# Mutations in a nanobody directed at a VRR-NUC domain protein

A phenylalanine, flanked by glutamine and alanine, marks a loop near the C-terminus of the target, a VRR-NUC domain-containing protein from Oscillospiraceae. This loop and the neighbouring helices formed the site addressed by a 112-residue nanobody. Binding was never measured: all structures and outcomes described here were computed.

Target sequence: MGKYTPKRREDEEQAAVIAWADLQAAAWPALRNLYHVPNEGKRGRAAAGMAKAAGLRSGVPDLVLDFPAGAYHGLRIEMKVHPNRPTAAQRDWLHRLQDAGYLAAVCYSADAARTLITRYIHLKADERIQFAPECTRTGLPVLE

Starting nanobody: EVQLVESGGGLVQAGGSLRLSCVASGITISNSALAWYRQPPGNERDWVATIIYAILSYADSVKGRFTVSRDNAKNTLYLQMNSLEPEDTATYYCWDWNNQIWGQGTLVTVSS

This is the structural model for those sequences.
């Protein structure tokens, strides 16, 4: 009976990114603006209704960096672990954020996410990250 | 064992274009942190470009003129060089960061 499902591993990878950012924030203050959007966990019908009325939305990217850099208004990352793929709702959120001027990406490991975040916070004015064409899917960067 | 083999170098006039190839064996190029370097005659090797995950980075001297790409089916890294200048004359090497392996290099000569 295994304890490690893809979803549990996703949570662990995502938590590793947050822990890393907390440690690096003294050197790179922009990382203080990195946070996780609360998961829409299991709720009873009444609690779920109140949460939705309060503005909780399914499919919102796991990690948010509220720090403008380069040509971008901010960074949004959906964390995944193989064999899971982003859901349709998750992809739709990433595309809308991209259209709105955010950098939106899918990362399959904490290391990929840390690499992207580090590159992002060091962008020069008006710079965009160049992504290899073979690593974009439906117009979204995917860091495997 | 990891092996990198560059090809595609040659003589080209200023303003011209050339595409270099780096065929890899012993690694999966899509998962690798790879770079292009160049060594001008009589000088040390200079960094040109890097690909790590999906992220591309370029030296200021080549931005806008050089483009890195990969063909995963052929396990090949490419360097497309446009608007070549005599200062681009060098032996070009690909480099694998994880295994710290160089290719043998391919000579590019840009004549004025």
């Amino acid at each position: 009976m295994g304890k490690y499902t893809p979803k549990r591993r996703e949570d662990e990878e995502q938590a590793a990114v947050i822990a890393w950012a907390d440690l690096q924030a003294a050197a790179w203050p922009a990382l203080r603006n990195l946070y996780h959007v609360p998961n829409e966990g299991k709720r009873g019908r009444a609690a779920a209704g109140m949460a939705k009325a309060a503005g909780l939305r399914s499919g919102v990217p796991d990690l948010v960096l509220d720090f403008p850099a380069g040509a971008y208004h901010g960074l949004r990352i959906e964390m995944k672990v193989h064999p899971n793929r982003p859901t349709a709702a998750q992809r739709d959120w990433l595309h809308r954020l991209q259209d709105a001027g955010y950098l939106a990406a899918v990362c399959y490991s904490a290391d990929a996410a840390r690499t992207l975040i580090t590159r992002y916070i060091h962008l020069k004015a008006d710079e965009r990250i160049q992504f290899a064409p073979e690593c974009t899917r439906t117009g979204l960067p995917v860091l495997e | 064992e990891v092996q990198l083999v560059e090809s595609g170098g040659g003589l080209v006039q200023a303003g011209g274009s050339l595409r270099l190839s780096c065929v890899a064996s012993g690694i999966t190029i899509s998962n690798s942190a790879l770079a292009w370097y160049r060594q001008p005659p009589g000088n040390e090797r200079d960094w040109v470009a890097t690909i790590i995950y999906a992220i591309l980075s370029y030296a200021d001297s080549v931005k806008g003129r050089f483009t890195v790409s990969r063909d995963n089916a052929k396990n090949t890294l490419y360097l497309q060089m446009n608007s070549l200048e005599p200062e681009d004359t060098a032996t070009y090497y690909c480099w694998d960061w994880n295994n710290q392996i160089w290719g043998q290099g391919t000579l590019v000569t840009v004549s004025s």

Residues are numbered sequentially along each chain, without an antibody numbering scheme. The starting nanobody engaged the target mainly through CDR2, supplemented by a salt bridge from its framework Arg70 to target Glu134. Each mutant was built from the best design so far and compared with it.

## Alanine 54 to glycine and leucine 56 to valine

Both CDR2 residues formed backbone hydrogen bonds with the target loop, Ala54 with Ala132 and Leu56 with Gln130. Ala54 also rested against target Cys135 and Leu143, and Leu56 against Gln130, Phe131 and Ala132. For the double mutant, predicted binding strength grew markedly, and both mutations were retained.

The backbone bonds survived, but of these packing contacts only that between position 56 and Ala132 remained. Framework Thr67 reached target Pro133, while the nanobody's Tyr53 lost its hydrogen bond to Asp111 and its contact with Leu143. Smaller side chains may have let the backbones settle together, although this mutant could not separate the two contributions.

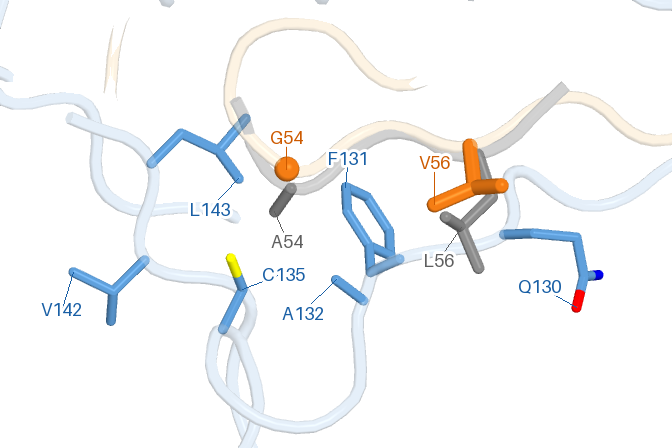
Alanine 54 to glycine and leucine 56 to valine near target Gln130, Phe131, Ala132, Cys135 and Leu143, with old side chains gray, new ones orange and target residues blue. The close-ups each come from a single predicted structure, whose polar contacts are dashed; the discussion ignores those that don't recur across predictions.

## Serine 57 to arginine

Ser57, in CDR2, only grazed target Arg119. With arginine here, the modelled interaction was strongly disfavoured, and serine was kept. No reliable pose emerged, so repulsion between the two arginines was a plausible but unconfirmed explanation.

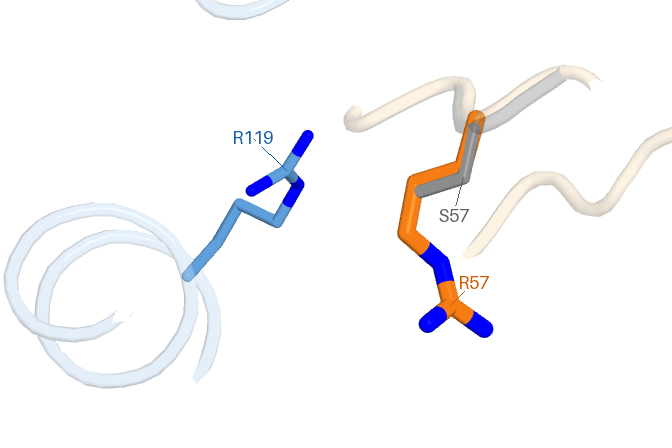
Serine 57 to arginine beside target Arg119, with the mutant laid onto the earlier design's pose.

## Threonine 28 to isoleucine

Thr28, in CDR1, had no consistent contact with the target. Introducing isoleucine left predicted binding about level, and the mutation was not adopted. The new side chain likewise found no partner, consistent with a position outside the interface.

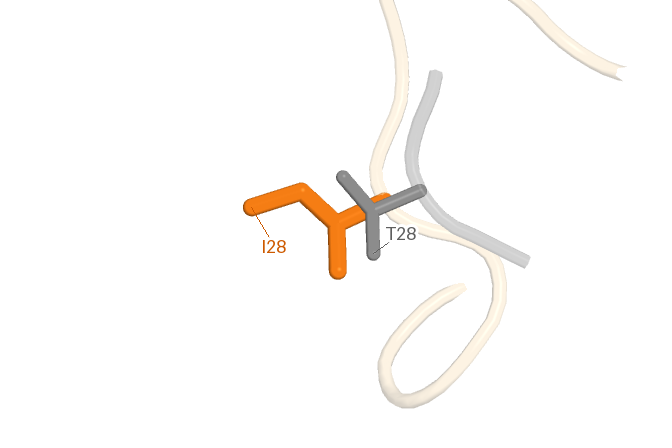
Threonine 28 to isoleucine, with no target residue close enough to be drawn.

## Valine 56 to isoleucine and tyrosine 58 to leucine

Val56 bonded to the backbone of target Gln130 and touched Ala132, while Tyr58 brushed Gln130. Predicted binding was severely impaired, and both mutations were discarded.

Ile56 added packing against Gln130 and Phe131, Leu58 remained marginal, and Ser57 gained a hydrogen bond to target Arg119. However, the nanobody's Ile55 lost Ile129 and Thr67 lost Pro133. Extra bulk at position 56 may have shifted the binder, but this pair alone could not establish the cause.

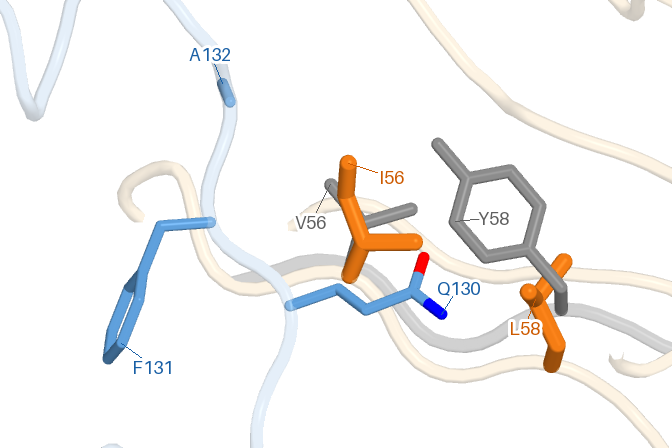
Valine 56 to isoleucine and tyrosine 58 to leucine beside target Gln130, Phe131 and Ala132.

## Serine 57 to aspartate

Ser57, still in slight contact with target Arg119, was next exchanged for aspartate. This mutant was predicted to bind far more strongly and became the best design so far. Asp57 formed a salt bridge with Arg119. Charge complementarity would account for both this gain and the earlier loss with arginine.

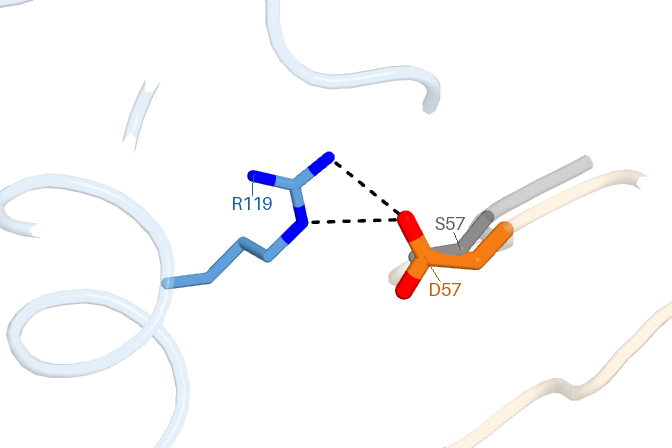
Serine 57 to aspartate beside target Arg119.

## Valine 56 to serine

Val56 combined its backbone bond to target Gln130 with nonpolar packing on Ala132. For the serine mutant, computed binding strength shrank sharply, so valine stayed. The backbone bond persisted but the Ala132 contact vanished, suggesting that a small polar side chain left this surface inadequately covered.

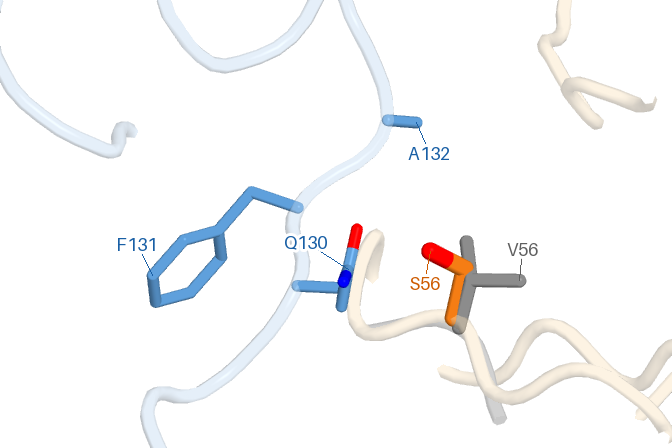
Valine 56 to serine beside target Gln130, Phe131 and Ala132.

## Tyrosine 53 to arginine

Tyr53, in CDR2, lay against target Asp111, Ala112, Thr115 and Glu144. Arginine was predicted to disfavour the interaction and was not retained.

Arg53 kept these partners and added a salt bridge to Asp111 and a hydrogen bond to the Glu144 backbone. The contacts therefore did not explain the loss, although the cost of desolvating and ordering a flexible, charged side chain may have outweighed the new bonds.

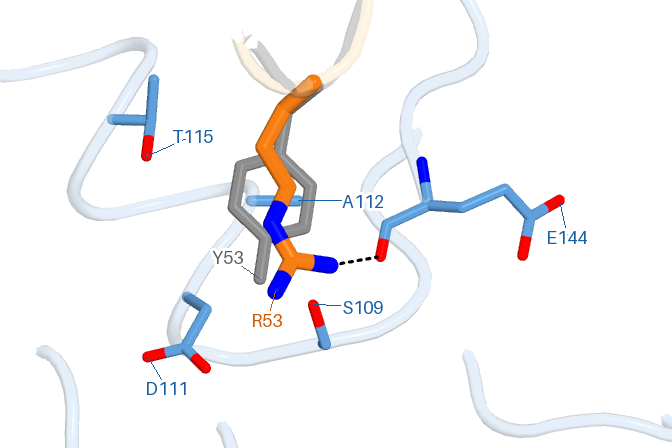
Tyrosine 53 to arginine near target Asp111, Ala112, Thr115 and Glu144.

## Isoleucine 55 to leucine

Ile55, in CDR2, occupied a largely hydrophobic patch formed by target Thr115, Leu116, Ile129, Phe131 and Leu143. Introducing leucine loosened predicted binding, and isoleucine was kept. Leu55 lost Ile129 and touched Arg119 instead. Because the two side chains are isomers, the patch appeared to discriminate by shape.

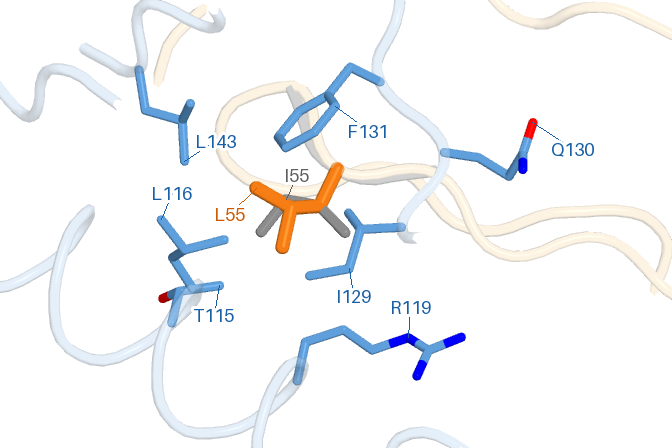
Isoleucine 55 to leucine among target Thr115, Leu116, Arg119, Ile129, Phe131 and Leu143.

## Valine 56 to isoleucine

Val56, which contacted target Gln130 and Ala132, was now changed to isoleucine alone. Modelled binding was greatly impaired, and the mutant was set aside.

Ile56 kept the backbone bond and reached Phe131. Elsewhere, the nanobody's Asn31 and Arg70 gained packing on Glu144 and Glu134, respectively, but Thr67 again left Pro133. A single added methylene group thus sufficed for a large loss, possibly by displacing the framework.

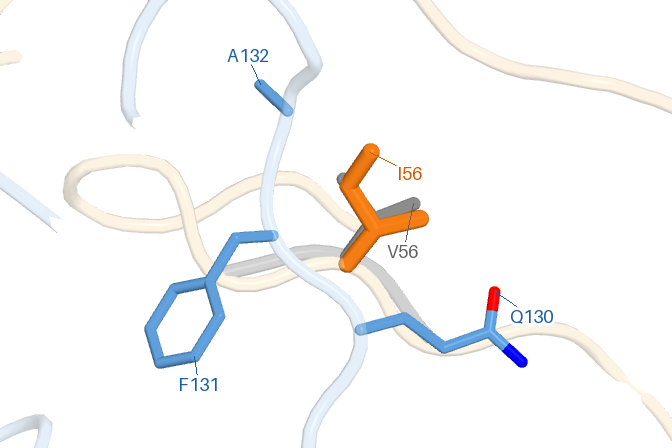
Valine 56 to isoleucine beside target Gln130, Phe131 and Ala132.

## Aspartate 57 to asparagine

Asp57 formed the salt bridge with target Arg119. The asparagine mutant was predicted to bind much more weakly, so aspartate remained. Asn57 still hydrogen-bonded to Arg119 and was similar in size, which pointed to the negative charge as the important property.

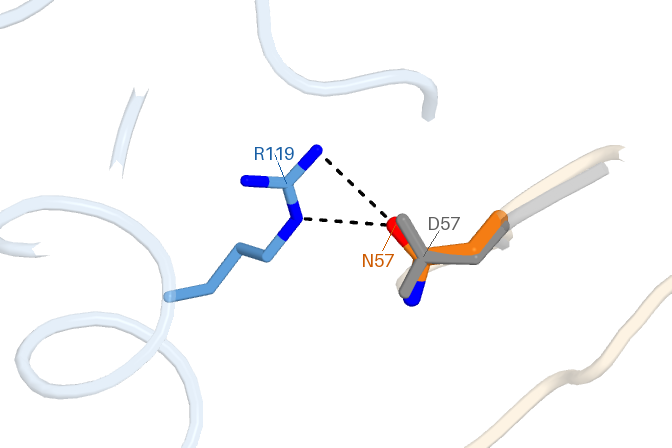
Aspartate 57 to asparagine beside target Arg119.

## Tryptophan 97 to lysine

Trp97, in CDR3, made no lasting contact with the target. With lysine, predicted binding strength grew, and this mutant became the best design so far. Lys97 had no steady partner on the target either, leaving the gain unexplained by contacts.

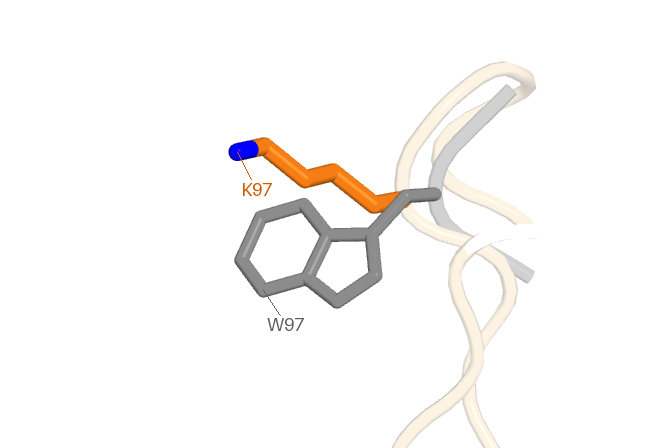
Tryptophan 97 to lysine, with no target residue close enough to be drawn.

## Valine 56 to leucine

This mutation restored the original leucine where Val56 met target Gln130 and Ala132. The computed interaction was disfavoured, and valine was retained.

Leu56 again packed on Gln130 and Phe131 as well as Ala132. Tyr53 recovered its Asp111 hydrogen bond and Leu143 contact, and Asp57 gained packing on Arg119. Against this, Thr67 lost Pro133 and Arg70 lost a backbone hydrogen bond to Glu134. As with isoleucine, greater bulk seemed to disturb the framework contacts, suggesting that valine had contributed to the first mutant's gain.

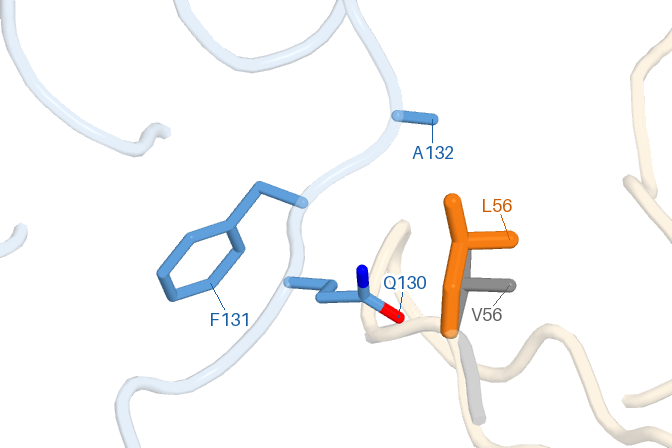
Valine 56 to leucine beside target Gln130, Phe131 and Ala132.

## Isoleucine 52 to tyrosine

Ile52, in CDR2, rested on target Thr115. Introducing tyrosine held predicted binding roughly steady, and the mutation was not carried forward. Tyr52 kept the same partner, and the nanobody's Ile55 gained contact with Arg119. The site apparently had room for a ring but offered it little advantage.

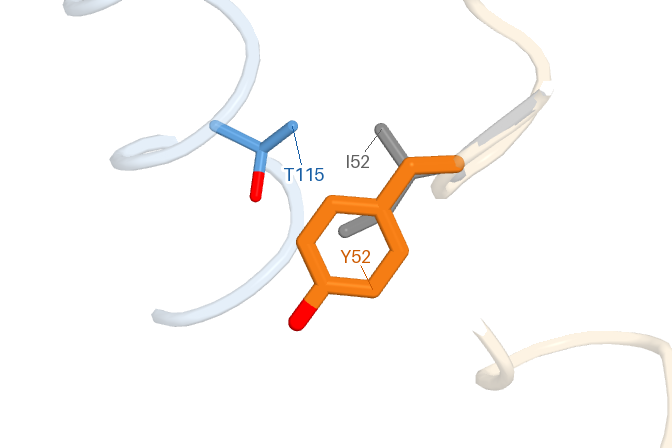
Isoleucine 52 to tyrosine beside target Thr115.

## Tyrosine 53 to isoleucine and glycine 54 to valine

Tyr53 covered target Asp111, Ala112, Thr115 and Glu144, while Gly54 bonded to the Ala132 backbone. Predicted binding was substantially impaired, and neither mutation was kept.

Ile53 lost Asp111 and Glu144 but reached Leu143. Val54 preserved the backbone bond and packed on Cys135 and Leu143, while Ile55 and Tyr58 gained packing on target Arg119 and Gln130, respectively. Loss of the ring, crowding at position 54, or both could have been responsible.

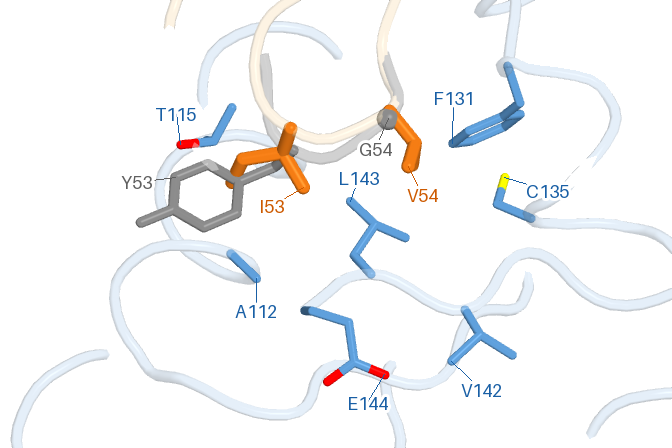
Tyrosine 53 to isoleucine and glycine 54 to valine near target Ala112, Thr115, Cys135, Leu143 and Glu144.

## Isoleucine 55 to serine

Ile55 spanned target Thr115, Leu116, Ile129, Phe131 and Leu143. The serine mutant was expected to bind far more weakly and was discarded. Ser55 retained only Phe131 among these partners, and its new hydrogen bond to Arg119 probably could not compensate for vacating the hydrophobic patch.

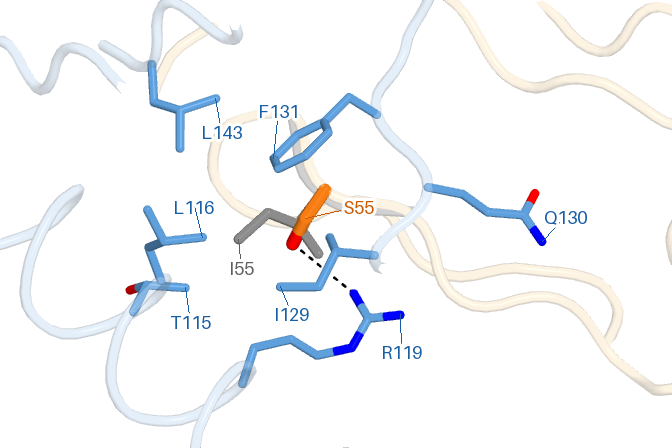
Isoleucine 55 to serine among target Thr115, Leu116, Arg119, Ile129, Phe131 and Leu143.

## The resulting design and the target's preferences

The best design overall carried Gly54, Val56, Asp57 and Lys97. Its interface was modelled with confidence, and its predicted binding far exceeded that of the starting nanobody.

Final nanobody: EVQLVESGGGLVQAGGSLRLSCVASGITISNSALAWYRQPPGNERDWVATIIYGIVDYADSVKGRFTVSRDNAKNTLYLQMNSLEPEDTATYYCWDKNNQIWGQGTLVTVSS

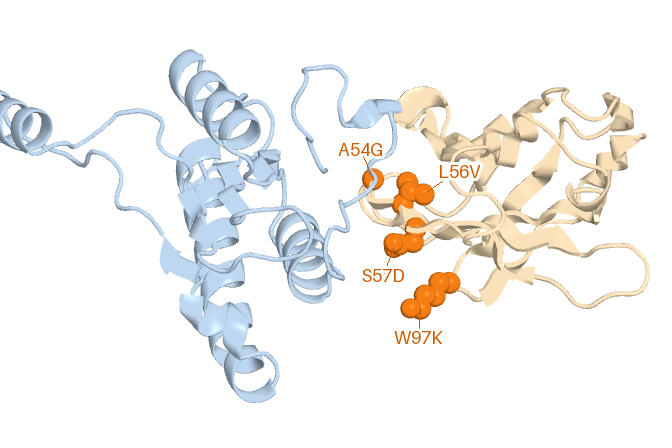
The final complex, with the target pale blue, the nanobody pale orange and side chains differing from the start shown as orange spheres.

The predictions favoured an interface carried by nanobody positions 53 to 57, with backbone bonds from 54 and 56 to target Ala132 and Gln130. Tyrosine was preferred at 53, over the helix bearing Asp111 and Thr115, and isoleucine at 55, in the patch around Phe131. Position 56 called for valine, compact but nonpolar, and position 57 for a negative charge facing Arg119, despite the nearby target Glu127. Glycine at 54 accompanied these choices but was never tested alone. Framework Thr67 and Ser69 on target Pro133, and Arg70 on Glu134, supported the interface. Positions 28 and 52 tolerated the substitutions tried, and lysine at 97 helped for reasons that remained unclear.

The predictions argued against arginine at 53, leucine or serine at 55, larger or polar side chains at 56, and neutral or positive residues at 57. Additional contacts were a poor guide when they came at the expense of the existing fit.